# Designing a minibinder against a DUF3168 domain-containing protein

Our starting design is an 82-residue helical minibinder, and it has no confidently modelled position on its target, a DUF3168 domain-containing protein from Alphaproteobacteria. Every structure and binding outcome here comes from computation, with nothing measured.

Target sequence: MNPADHSLQLRQAVVAHLRSVPAVTAIVAANRIYGRRVPDNPTWPFIRYGVPDTRPYEATGQGGSDSAITVHAFARGPDEGACATLAAAIVEALSADQLPLESGLGLVSLDWQRTQVLEDGDESTDYHAIIEFSVVTTG

Starting binder: SLEEALKKIVAENPDLAVKVLDIAEKSDNPLALANKIFEKLAEVTTAEEFFKKAEAVVKTDPKLAIKYYMLELALEDVRESQ

A model of the two together, with the target as the first chain:
């Protein structure tokens, strides 16, 4: 039993939620929202869950986690516009205080921290958004 | 056995498979029980089957779709941990 480390359940919940949000799936089909491995030569646009940084939640009680998570959005266009639009949809989806968790876990907070949009590679058509959230769970 | 019940439920009634997972989540050790269930599910079904079930209901019952997506992701986690 390891009730304090919620990182796997959080990954499952975030990916499942994003796959259920029409504003997100209108841009990136659910089968291109990846929780672990992205296939070689993926179809664009796509979304990938990042490797989390999870530590014990210090406030009270047993079974708490404080996680820094990232969601990565990849989209092509003549500028950053398509990627920024996708990133904004992801932020909105995860800012509604409606992240379903497995039974037994509680969501204490889910806070958007920042979004960075980067050019990805030599061509000025490939954009990569790194979207950071702070998540505190109990259970 | 729970294995036999889950295999039959997955083949005949996927909504009931989700209810069995909800019951497991209420146990004294829901994570360990969930892992045992998913190990047995991996013997009788695939992550792709749950993904297809989620896709079939996502527009009409998004809460159920989320549970199917979670089942798919949990099966992937079990296979990756081997």
């Amino acid at each position: 039993m390891n009730p304090a480390d919620h990182s796997l359940q959080l990954r499952q919940a975030v990916v499942a939620h994003l796959r259920s949000v029409p504003a997100v799936t209108a841009i990136v089909a659910a089968n291109r929202i990846y929780g672990r491995r992205v296939p070689d030569n993926p179809t664009w646009p796509f979304i990938r869950y990042g490797v989390p940084d999870t530590r014990p939640y210090e406030a009270t009680g047993q079974g708490g986690s404080d996680s820094a998570i990232t969601v990565h959005a990849f989209a092509r266009g003549p500028d950053e516009g398509a990627c920024a639009t996708l990133a904004a949809a992801i932020v909105e989806a995860l800012s509604a205080d409606q992240l379903p968790l497995e039974s037994g876990l509680g969501l204490v907070s889910l806070d958007w921290q920042r979004t960075q949009v980067l050019e990805d590679g030599d061509e000025s058509t490939d954009y990569h958004a790194i979207i950071e959230f702070s998540v505190v769970t109990t259970g | 056995s729970l294995e036999e019940a889950l295999k039959k439920i997955v083949a005949e009634n996927p909504d009931l498979a989700v209810k069995v997972l909800d019951i497991a989540e209420k146990s004294d050790n829901p994570l360990a029980l969930a892992n045992k269930i998913f190990e047995k599910l991996a013997e009788v079904t695939t992550a792709e089957e749950f993904f297809k079930k989620a896709e079939a209901v996502v527009k009409t019952d998004p809460k159920l779709a989320i549970k199917y997506y979670m089942l798919e992701l949990a099966l992937e986690d079990v296979r990756e941990s081997q």

Each design mutates the parent sequence, meaning the best binder so far, and is compared with it. Mutations always refer to the binder.

## P30G, L73D and D77E

P30 lies in helix 3, and L73 and D77 in helix 5. With no settled pose, none has a known partner. Do these mutations tend to improve or spoil predicted binding?

Prediction: They tend to spoil it. The placement is still uncertain, so contacts cannot tell us why. We keep the starting sequence.

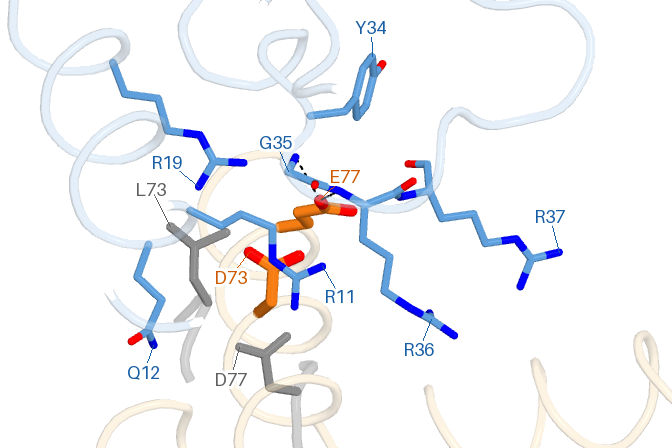
L73D and D77E near target R11, Q12, R19 and R36, with old side chains gray, new ones orange and target residues blue. Throughout, dashed lines are the polar contacts of just the one model drawn; a bond that most other predictions lack is treated as absent in the text.

## V58I and M70N

V58 sits in a loop and M70 in helix 5, again without known partners. Is this design expected to bind more tightly than the parent sequence?

Prediction: No; binding is weaker. No reliable interface emerges to explain the loss, and both mutations are dropped.

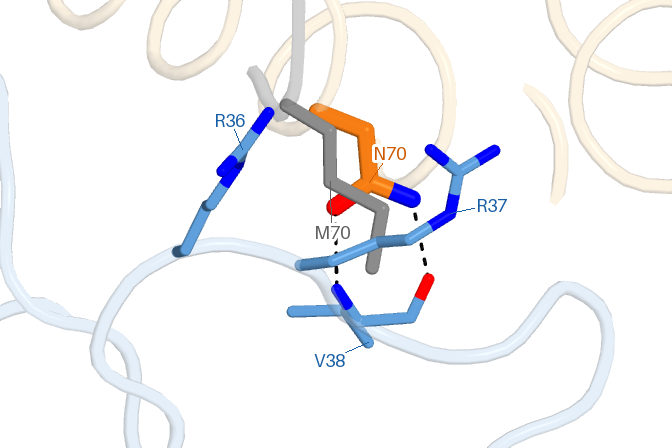
M70N with target R36, R37 and V38, the old binder laid onto the new pose.

## L31Q, P62A and E72N

L31 belongs to helix 3, and P62 and E72 to helix 5. Their contacts are also unknown. Any predicted binding penalty from these three?

Prediction: None; it's a large bonus. The binder now docks convincingly. Q31 rests against the target's Q9, N72 hydrogen-bonds to the target's R19, and A62 has no lasting contact. The amides plausibly suit this polar surface, while removing a proline may help helix 5, but we cannot separate the effects. This becomes the parent sequence.

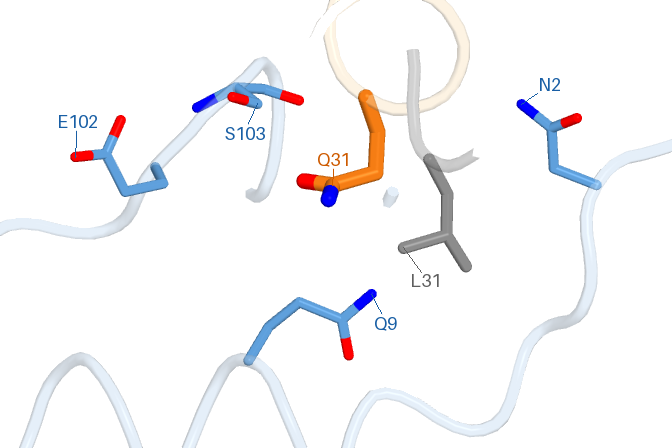
L31Q with target N2, Q9, E102 and S103.

## K59D

K59 is a loop residue with no regular partner on the target. Does reversing its charge tend to help or harm modelled binding?

Prediction: It harms it greatly. The pose becomes uncertain, which direct contacts do not explain. The charge may matter to the binder's own fold or at longer range. Lysine stays.

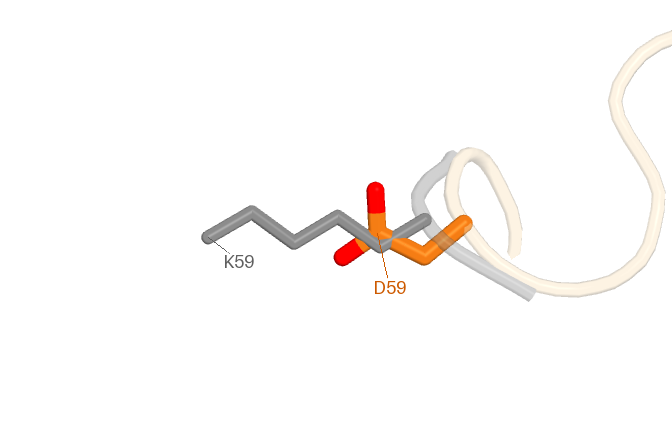
K59D, with no target residue near enough to draw.

## D77F

In helix 5, D77 forms salt bridges with the target's R11 and R36 and a hydrogen bond with its Q12. Should we predict tighter binding with phenylalanine here?

Prediction: No; binding is much weaker. The binder no longer settles in one place. Phenylalanine offers neither a negative charge nor comparable hydrogen bonding, so the likely cost is leaving those polar groups unpartnered. We retain D77.

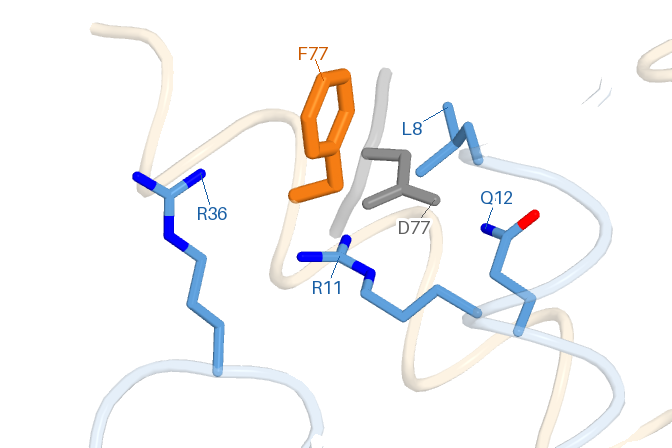
D77F with target L8, R11, Q12 and R36.

## P30Y, Y69R and N72Y

P30 has no consistent contact. In helix 5, Y69 lies against the target's A16, R19 and A30, and N72 hydrogen-bonds to that same R19. Is a binding penalty expected?

Prediction: Yes, a heavy one. The docking becomes unreliable. Arginine at 69 would bring a like charge toward the target's R19 just as N72's bond is removed. Either could hurt, as could P30Y, and all three are discarded.

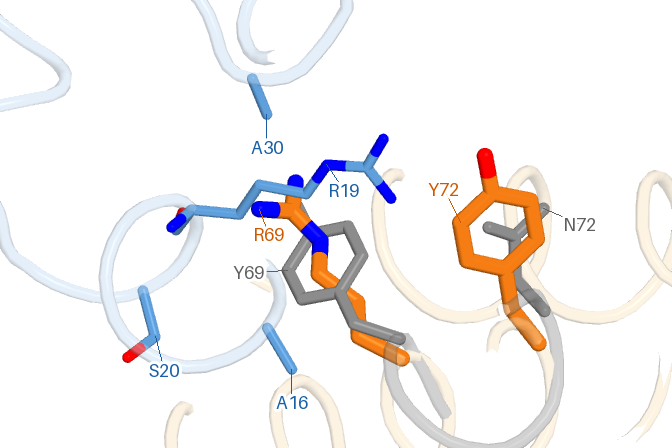
Y69R and N72Y laid onto the earlier pose, with target A16, R19, S20 and A30.

## N29Q

N29, in the loop before helix 3, makes no sustained contact with the target. Does lengthening it tend to improve or spoil computed binding?

Prediction: It tends to improve it. Q29 has no steady partner either, but the binder's Q31 now reaches the target's L105. A small adjustment of the loop may seat helix 3 better. N29Q joins the parent sequence.

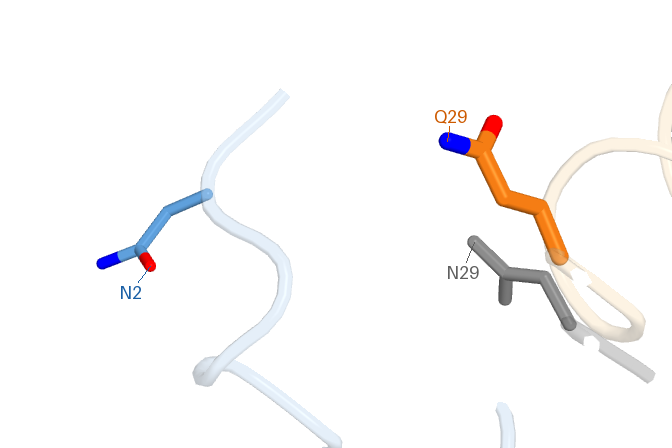
N29Q with target N2.

## E25T and Y69I

E25, in helix 2, touches and hydrogen-bonds to the target's S103. Y69 covers the target's A16, R19 and A30. Does this design bind more tightly in the model?

Prediction: No; binding is far weaker. We lose a dependable pose. Threonine may be a poor substitute for the acid, and isoleucine lacks tyrosine's broad, flat face, though either mutation could be responsible. The parent sequence stands.

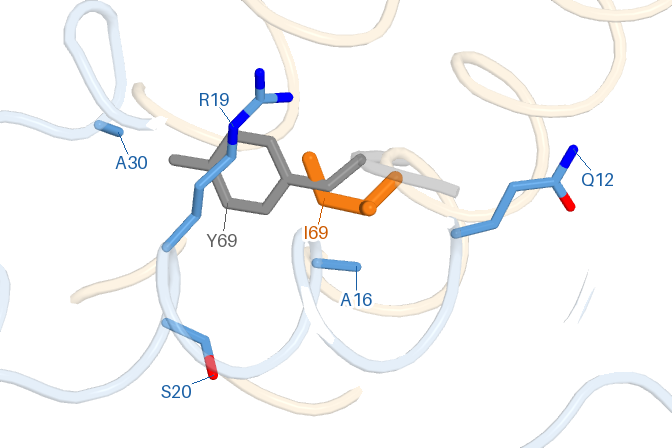
Y69I laid onto the earlier pose, with target Q12, A16, R19, S20 and A30.

## P30L, L73S and E80K

P30 grazes the target's S103 and G104, while L73 nestles against its Q12, V15 and A16. Late in helix 5, E80 leans on the target's R36 and forms a salt bridge with its R37. Any predicted penalty here?

Prediction: Yes, a severe one. No clear binding position remains. Serine gives up leucine's nonpolar bulk and lysine would face positive arginines, so we have two plausible causes even before considering P30L. None is kept.

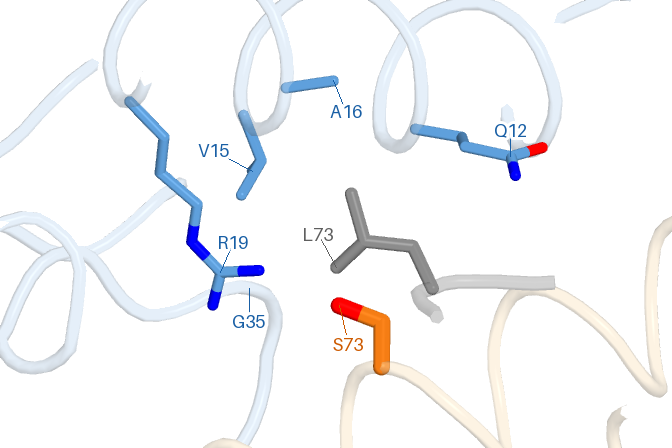
L73S with target Q12, V15, A16, R19 and G35.

## Y69R, L73A and E80R

In helix 5, Y69 and L73 together cover the target helix from Q12 to R19, and E80 meets the target's R36 and R37. Do these mutations tend to strengthen or weaken predicted binding?

Prediction: They weaken it greatly. The model cannot place the binder with confidence. Probably less packing and more positive charge are a poor match for this arginine-rich surface, though each mutation's share is unknown. We keep the parent sequence.

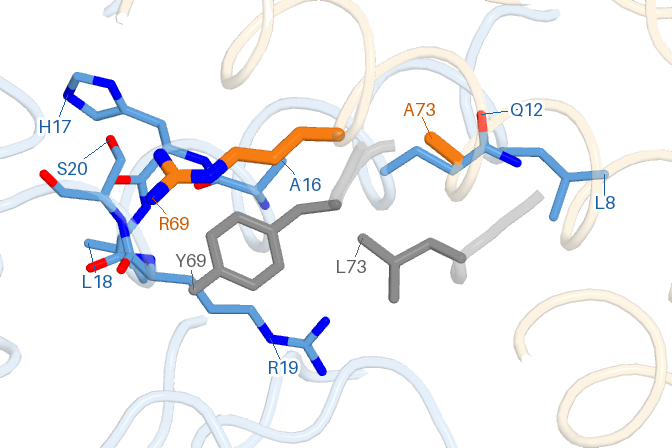
Y69R and L73A laid onto the earlier pose, with target residues including Q12, A16 and R19.

## Q31S, F51W and V58L

Q31 touches the target's L105. F51, in helix 4, sits against the target's R19, A30 and N31, and V58 against its S20. Do we expect tighter binding than with the parent sequence?

Prediction: No; binding is much weaker. The pose is no longer well defined. Serine may fall short of the target, or the larger tryptophan and leucine may crowd it. All three are set aside.

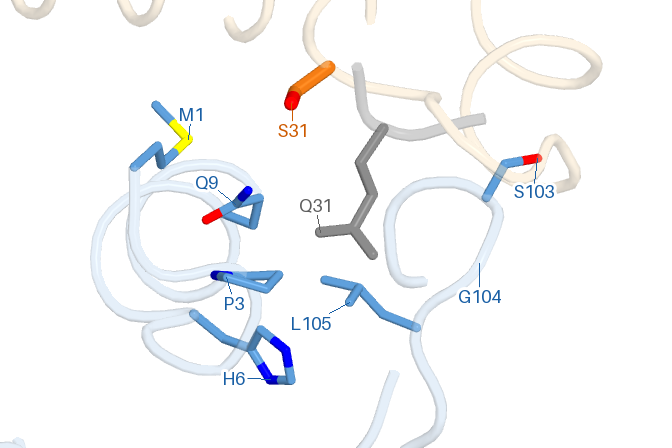
Q31S laid onto the earlier pose, with target residues including Q9, S103, G104 and L105.

## E25D, I66V and E80D

Each mutation shortens a side chain by one carbon. E25 bonds to the target's S103; I66, in helix 5, touches its A16, S20 and P100; and E80 meets its R36 and R37. Is there a cost in computed binding?

Prediction: None; it's a bonus. D25 stays against the target's S103 and hydrogen-bonds to the backbone of S103 and G104. V66 keeps only the target's A16, and D80 forms its salt bridge with the target's R36. Shorter side chains with the same chemistry may allow a closer fit, but no single one can claim the gain. All three enter the parent sequence.

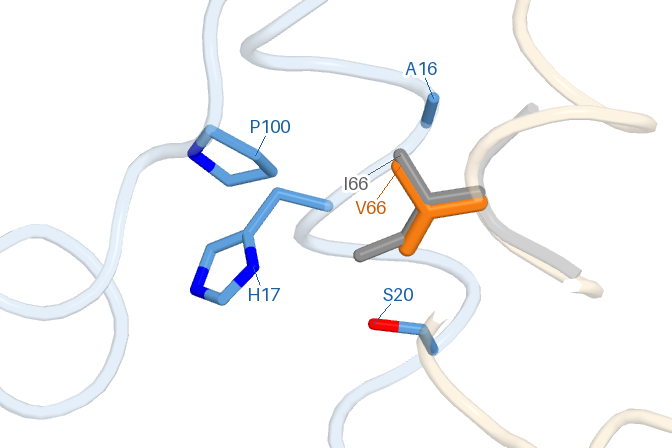
I66V with target A16, H17, S20 and P100.

## L73E and D77Q

L73 rests on the target's Q12, V15 and A16, and D77 engages its R11, R36 and Q12. Does this pair tend to improve or spoil modelled binding?

Prediction: It spoils it badly. The placement becomes doubtful. The negative charge in effect moves from between two arginines to a largely nonpolar patch, which probably suits neither site. Both mutations are rejected.

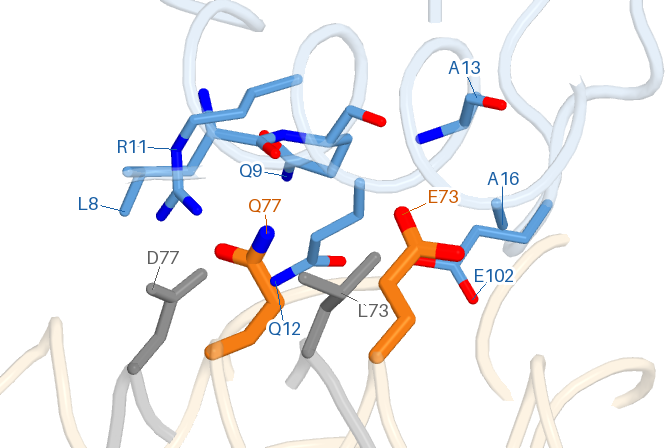
L73E and D77Q laid onto the earlier pose, with target residues including R11, Q12 and A16.

## K7L

K7, in helix 1, has no persistent contact with the target. Is the leucine design predicted to bind more tightly?

Prediction: Yes, it binds more tightly. L7 has no regular target partner either, so the contacts offer no explanation; an effect on the binder's own helices is possible. K7L is carried forward.

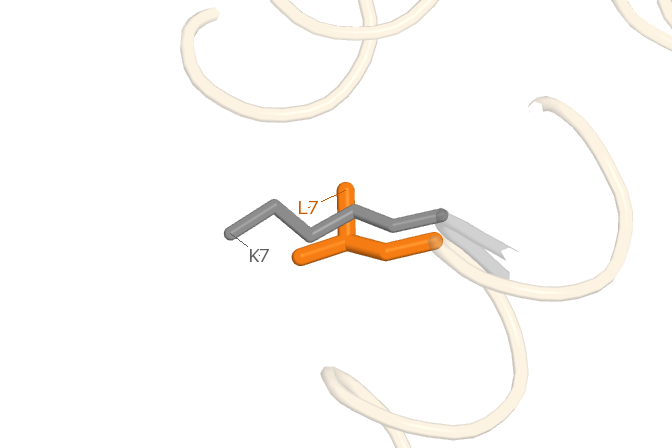
K7L, with no target residue within drawing range.

## M70R and L73G

M70 lies against the target's A13 and E102, and L73 against its Q12, V15 and A16. Any expected binding penalty from this pair?

Prediction: Yes, a penalty, although the pose holds. R70 lies along the target's E102, forms a salt bridge with it and hydrogen-bonds to its S103, while Q31 picks up the target's N2. But G73 only brushes the target's Q12, and V66 loses the target's A16. Glycine, which leaves a gap and tends to loosen helices, probably outweighs the new bonds. The parent sequence is unchanged.

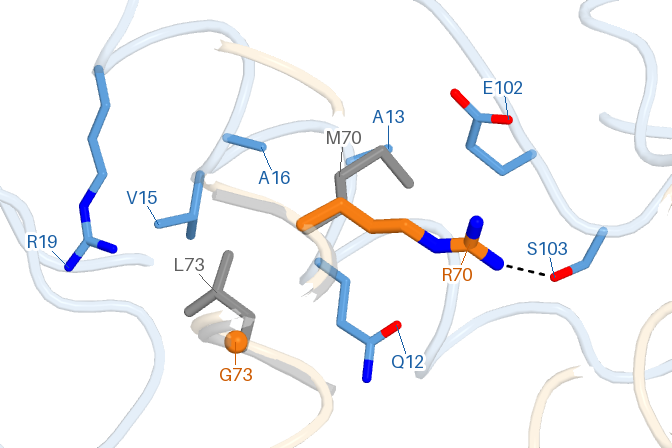
M70R and L73G with target Q12, A13, V15, A16, R19, E102 and S103.

## A54G and M70R

A54, in helix 4, has no stable contact, and M70 touches the target's A13 and E102. Do these mutations tend to help or hurt predicted binding?

Prediction: They tend to help. R70 makes the same bonds to the target's E102 and S103, and G54 still has no steady partner. Q31 gains a hydrogen bond to the target's Q9, F51 and L73 pick up its R19, and Y69 lets go of its A30. Charge pairing with leucine 73 intact is a likely reason, though A54G may contribute. Both are kept.

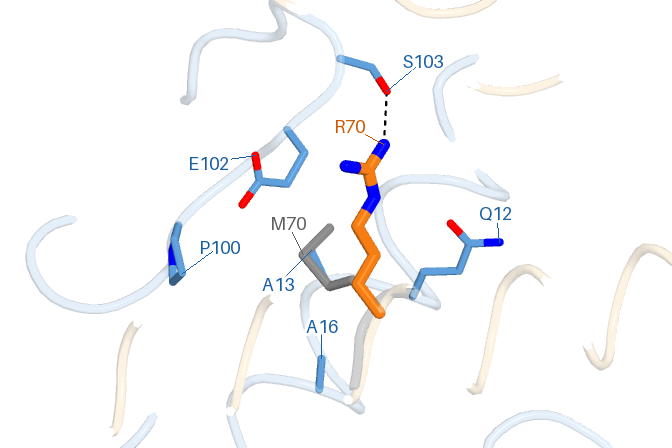
M70R with target Q12, A13, A16, P100, E102 and S103.

## The resulting design

That design is the best overall, with a confidently modelled interface and far better predicted binding than the start. It carries K7L, E25D, N29Q, L31Q, A54G, P62A, I66V, M70R, E72N and E80D.

Final binder: SLEEALLKIVAENPDLAVKVLDIADKSDQPQALANKIFEKLAEVTTAEEFFKKGEAVVKTDAKLAVKYYRLNLALEDVRDSQ

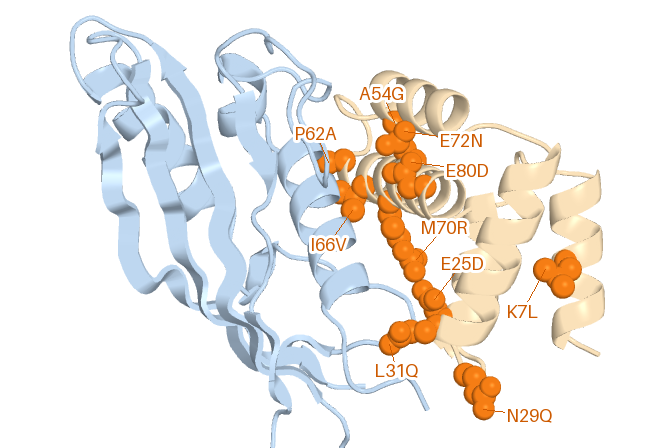
The final complex, target pale blue and binder pale orange, with side chains that differ from the start as orange spheres.

## What does this target want?

The predictions favor a binder whose helix 5 lays nonpolar and aromatic side chains along the target helix: valine at 66, tyrosine at 69 and leucine at 73, covering the target's Q12, V15, A16 and R19. The binder's F51 and V58 extend this patch to the target's S20, A30 and N31.

Around it, they favor matched polar groups. Acids at 77 and 80 meet the target's R11 and R36, asparagine at 72 meets its R19, and K67 and R70 pair with its E102. Glutamine at 31 reaches the target's N2 and Q9, while P30 and D25 sit against its S103 loop. The binder's D22 and D25 also lie near the like-charged target E102, a possible remaining weakness.

The predictions argue against losing the acid at 77, shrinking or charging 73, replacing Y69, or putting positive charge at 80, although only D77F among these was tested alone. Positions without steady contacts matter too: the models prefer leucine to lysine at 7, glutamine to asparagine at 29, and lysine to aspartate at 59.